# Mutants of a minibinder against PTS sugar transporter subunit IIB

The target was PTS sugar transporter subunit IIB.

Target sequence: MKIMAICGSGLGSSFMVEMNIKKVLKKLDIEAEVEHSDLSSAIPDTADLFVMAKDIADSARIPDDKLVVLSNIIDINELETKLRVYFQLK

Starting binder sequence: SLEAERREQAEQIIDQSREFLENALKDGIPRREIRSVLYAAKDRVRELAGPDDHVALGAIDDIINQ

All structures and outcomes described here were predicted by computation, and none was checked by experiment.

(1) Valine in place of Ala24, in the binder's first helix, underperformed the starting design in silico. Alanine had rested against target Phe15, whereas the mutant could not be placed reliably on the target. A branched side chain may have been too bulky there, and the starting design remained the template.

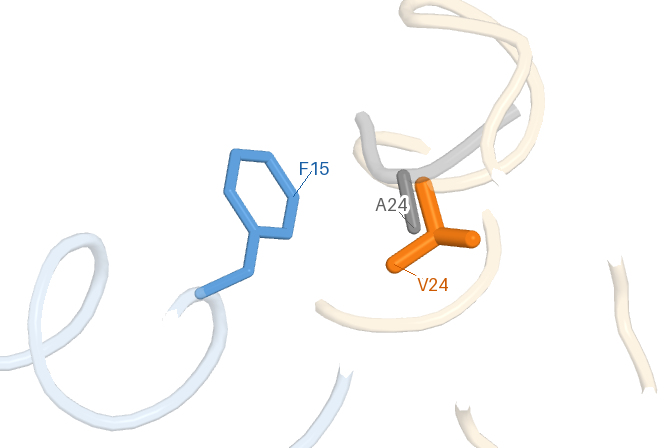
Valine in place of binder Ala24 near target Phe15, with the old side chain gray, the new one orange and target residues blue. These views use one predicted model apiece and draw its polar contacts as dashes; the text counts only contacts that most of the models share.

(2) Phenylalanine in place of Asp27, also in the first helix, left predicted affinity about the same. Aspartate had touched target Phe15, and the new ring kept that contact while reaching target His36. The wider contact brought no evident benefit, and the mutation was not kept.

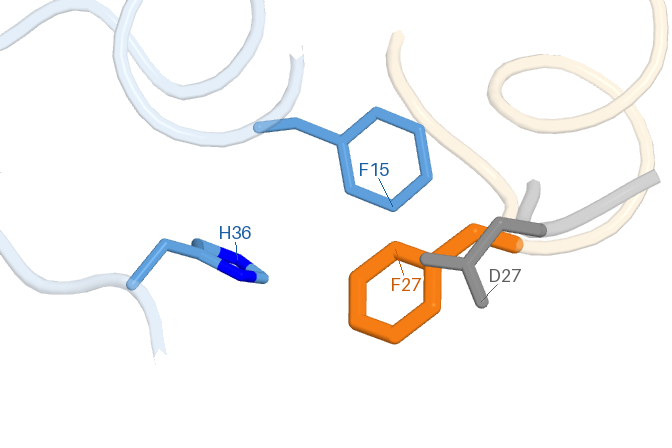
Phenylalanine in place of binder Asp27, with target Phe15 and His36.

(3) Asparagine in place of Gln16, midway along the first helix, greatly increased predicted affinity. Glutamine had lain against target Ile76, but asparagine, one methylene shorter, formed hydrogen bonds with target Asn20 and Lys23. The shorter side chain probably held its amide at a better distance from these polar partners. Elsewhere, binder Gln9 met target Asn77 and hydrogen-bonded to it through the backbone, while binder Ile13 reached target Asp75. This mutant became the template.

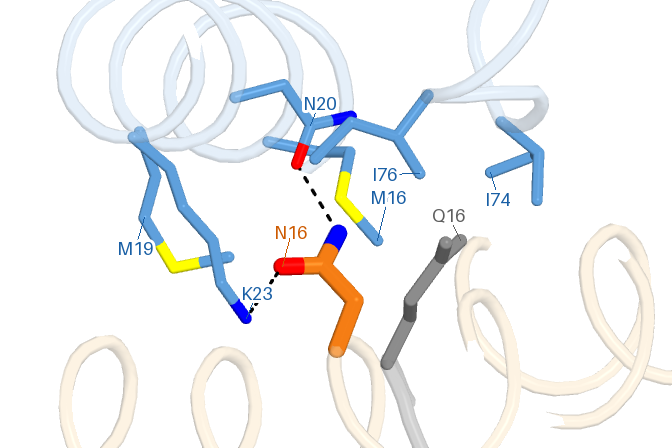
Asparagine in place of binder Gln16, with target residues including Asn20, Lys23 and Ile76.

(4) With aspartate in place of Asn16, the binder came out far behind the template in the prediction. A salt bridge to target Lys23 replaced the hydrogen bonds to target Asn20 and Lys23, and the newly acquired contacts of binder Gln9 and Ile13 disappeared. Aspartate is close to asparagine in size but lacks its hydrogen-bond donor, which suggested that a neutral amide suited this site better than a complementary charge.

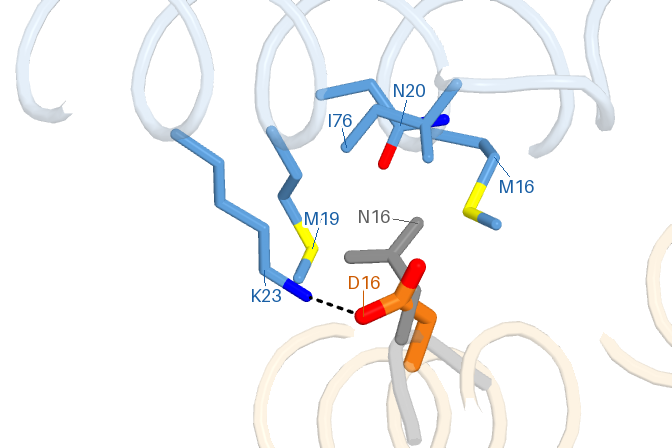
Aspartate in place of binder Asn16, with target residues including Asn20 and Lys23.

(5) Leucine in place of Asn16 was predicted to destabilize the complex severely. No dependable binding arrangement emerged for this mutant. Although roughly similar in shape to asparagine, leucine could offer no side-chain hydrogen bonds to target Asn20 and Lys23, a likely reason for the loss.

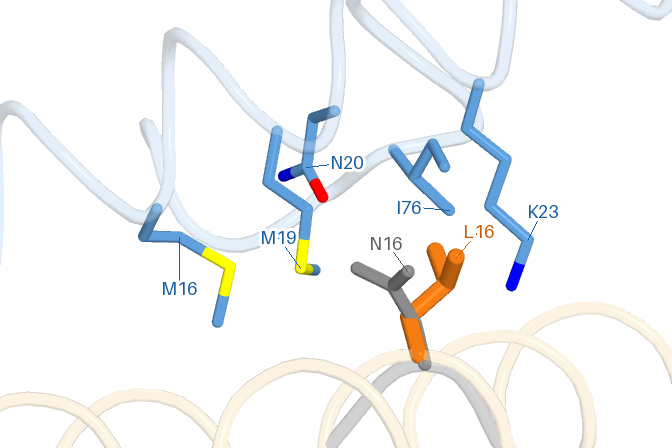
Leucine in place of binder Asn16, laid onto the template's pose beside target Met16, Met19, Asn20, Lys23 and Ile76.

(6) Aspartate in place of Gln12, in the first helix, performed on a par with the template in silico. Glutamine had rested on target Asn77, which the shorter aspartate only grazed. That contact therefore seemed to contribute little, and Gln12 was retained.

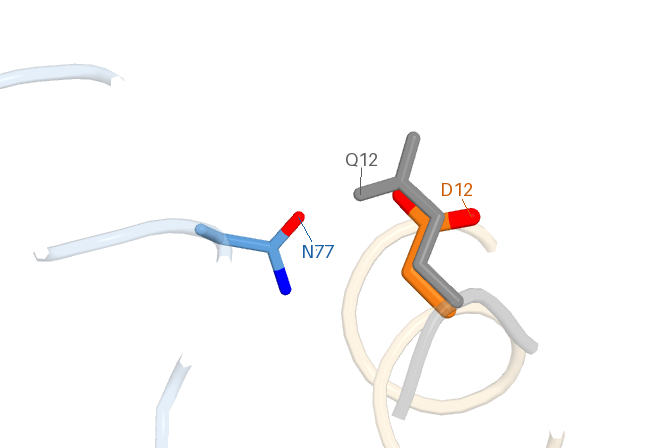
Aspartate in place of binder Gln12, with target Asn77.

(7) Leucine in place of Asp27 made no appreciable difference to predicted affinity. Both side chains lay against target Phe15. Among several shifts elsewhere, binder Gln12 reached target Ile76, and binder Asn16 lost its hydrogen bond to target Asn20 while settling against target Lys23, so that bond alone was unlikely to explain the value of asparagine. Neither hydrophobic replacement had improved on Asp27, which stayed in the template.

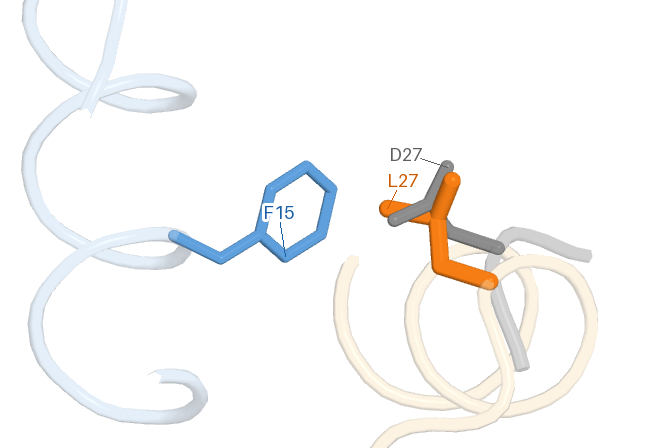
Leucine in place of binder Asp27, with target Phe15.

(8) Predicted affinity decreased sharply with tryptophan in place of Asn16. The mutant had no well-defined position on the target, plausibly because the large indole could not fit where asparagine had met target Asn20 and Lys23. Asparagine was kept, having proved preferable in the predictions to a longer amide, an acid and two hydrophobic residues.

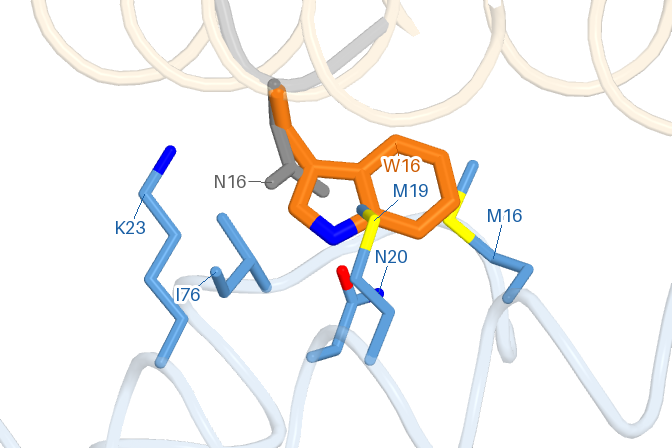
Tryptophan in place of binder Asn16, laid onto the template's pose beside target Met16, Met19, Asn20, Lys23 and Ile76.

(9) Serine in place of Phe20, in the first helix, underperformed by a wide margin in silico. The phenyl ring had nestled against Phe15, Met16 and Met19, a hydrophobic patch on a target helix. Serine made only glancing contact with target Met16, Met19 and Asn20. In the binder's second helix, Val37 and Ala41 gained contact with target Ile74 as Ala40 lost it. A small polar residue presumably left the patch poorly covered, and the template was unchanged.

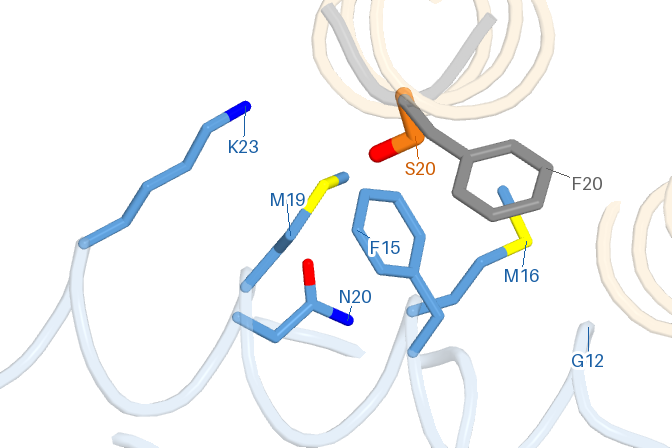
Serine in place of binder Phe20, with target residues including Phe15, Met16, Met19 and Asn20.

(10) A double mutant, with leucine in place of Asn23 in the first helix and glutamine in place of Ala40 in the second, came out ahead in the prediction. Binder Asn23 had touched only target Phe15, whereas leucine also reached target Met19, a reasonable match for that nonpolar surface. Glutamine lay against target Ile74 as alanine had, and binder Ala41 joined it there. The contacts of binder Gln9 with target Asn77 and of binder Ile13 with target Asp75 were lost. Neither mutation was examined alone, so the gain could not be assigned to one of them, and both entered the template.

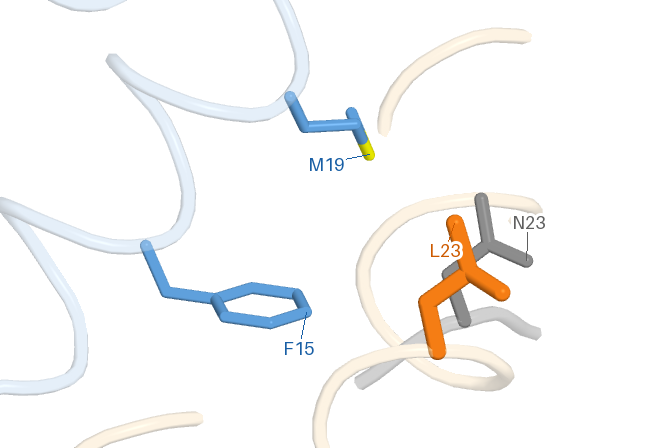
Leucine in place of binder Asn23, with target Phe15 and Met19.

(11) Leucine in place of Phe20, combined with glutamine in place of Glu33 in the second helix, was predicted to destabilize the complex strongly. Leucine kept target Met16 and Met19 and reached target Asn20 and Ile74, but it lost target Phe15, as did binder Ala24. Glutamate had hydrogen-bonded to the backbone of target Leu11 and Gly12, while glutamine bonded only to Gly12. The loss could have come from removing the aromatic ring, from removing a carboxylate suited to the backbone amides at the start of a target helix, or from both. Neither mutation was carried forward.

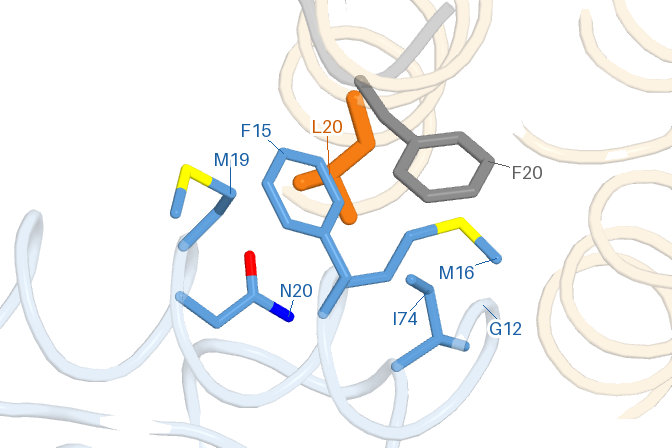
Leucine in place of binder Phe20, with target residues including Phe15, Met16, Met19 and Ile74.

(12) Threonine in place of Ile13, in the first helix, outperformed the template in silico. Isoleucine had sat against target Ile74, whereas the smaller, more polar threonine merely brushed it. The contacts did not explain the improvement. This mutant became the template.

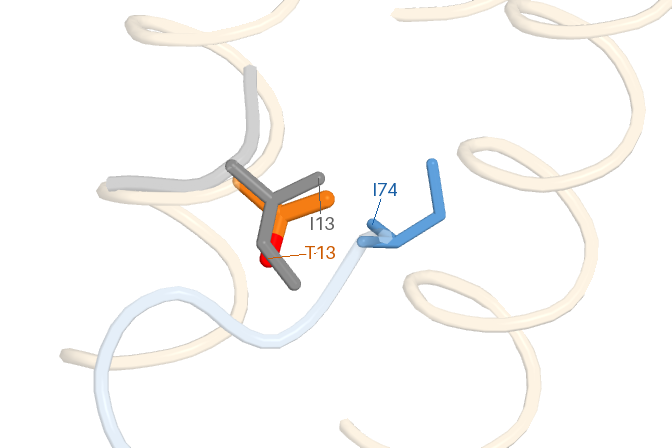
Threonine in place of binder Ile13, with target Ile74.

(13) Aspartate in place of Pro51 and glycine in place of Asp52 together came out level with the template in the prediction. Both positions lay in a binder loop and had no persistent contact with the target before or after mutation, consistent with the neutral outcome. The pair was not adopted.

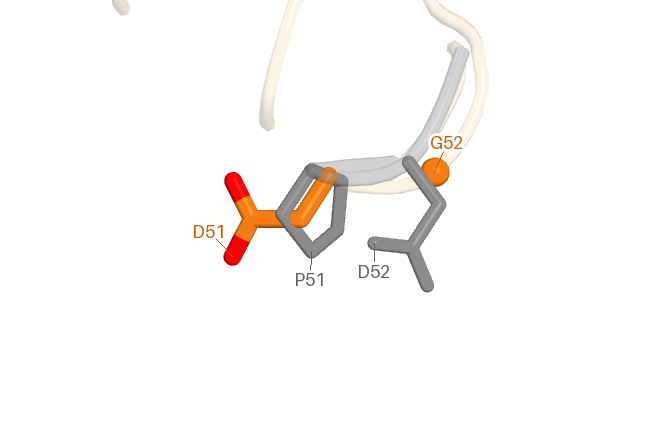
Aspartate in place of binder Pro51 and glycine in place of binder Asp52, with no target residue near enough to be drawn.

(14) Alanine in place of Phe20 caused a large decrease in predicted affinity. With the ring that had covered target Phe15, Met16 and Met19 removed, the binder could not be positioned with any certainty. Alanine is nonpolar, so this result and that for serine together pointed to a need for a large hydrophobic surface at this position. Phe20 was retained.

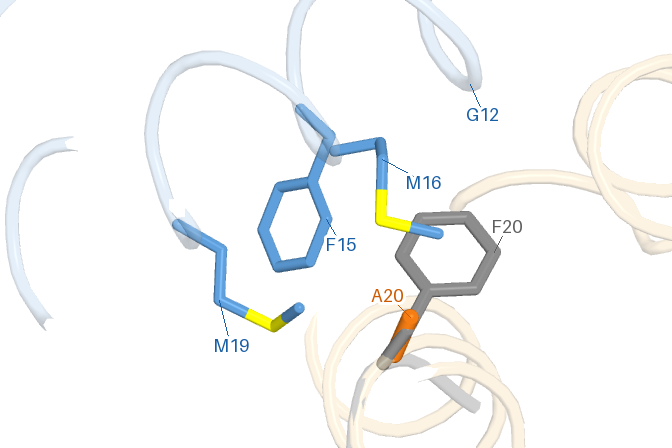
Alanine in place of binder Phe20, with target Gly12, Phe15, Met16 and Met19.

(15) The mutant with leucine in place of Ala41, in the second helix, fell far behind in the prediction. Alanine had touched target Ile74, and leucine reached target Met16 as well. Binder Glu33 gained contact with target Leu11, but binder Gln40 parted from target Ile74. Despite its added contact, the larger side chain may have wedged apart surfaces that already fitted closely, and the template kept its alanine.

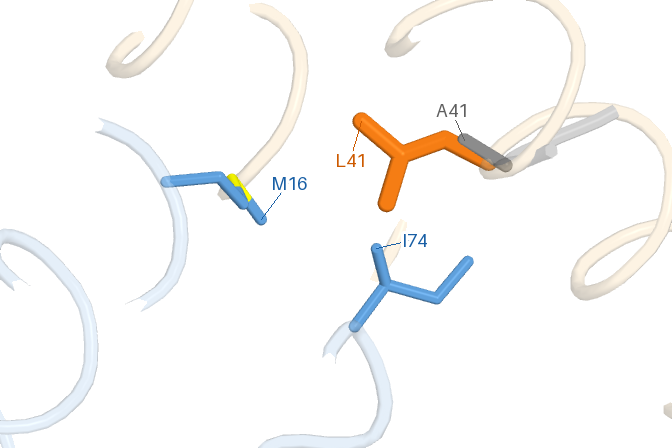
Leucine in place of binder Ala41, with target Met16 and Ile74.

(16) Glycine in place of both Ala24 and Ala41, in the first and second helices respectively, greatly decreased predicted affinity. The alanine methyl groups had met target Phe15 and Ile74, and the glycines scarcely reached these residues, although binder Phe20 gained contact with target Gly12. Looser packing and the low helix propensity of glycine were both plausible causes, but the shares of the two mutations could not be separated. Neither was kept.

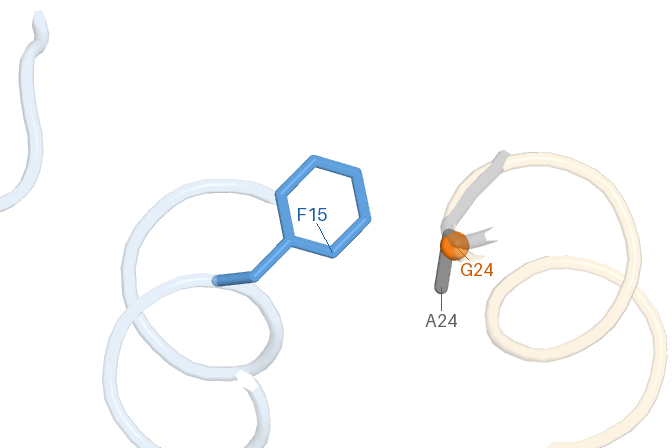
Glycine in place of binder Ala24, with target Phe15.

The best design overall was mutant 12, which carried threonine in place of Ile13, asparagine in place of Gln16, leucine in place of Asn23 and glutamine in place of Ala40. It far outperformed the starting design in silico, and its interface was predicted with confidence.

Final binder sequence: SLEAERREQAEQTIDNSREFLELALKDGIPRREIRSVLYQAKDRVRELAGPDDHVALGAIDDIINQ

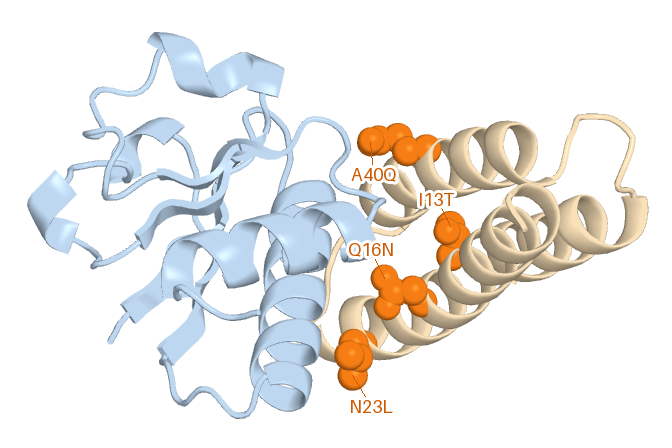
The whole final complex, with the target pale blue, the binder pale orange and the side chains that differ from the starting design shown as orange spheres.

Taken together, the predictions favored a binder that covered the target's Phe15, Met16 and Met19 with a large hydrophobic side chain, best supplied by Phe20, and met target Asn20 and Lys23 with the short neutral amide of Asn16. They favored alanine at binder positions 24 and 41, against target Phe15 and Ile74, along with threonine over isoleucine at position 13 and the pairing of Leu23 with Gln40. The best design also hydrogen-bonded through Glu33 to the backbone of target Leu11 and Gly12, and formed salt bridges from Glu19 to target Lys23 and from Arg44 to target Asp75, although none of these interactions was probed alone.

The mutations tried at binder positions 12, 27, 51 and 52 made little predicted difference. The changes to avoid, according to the predictions, were a small residue at position 20, a longer, acidic or hydrophobic one at position 16, added bulk at position 24 or 41, and glycine at both of those sites together.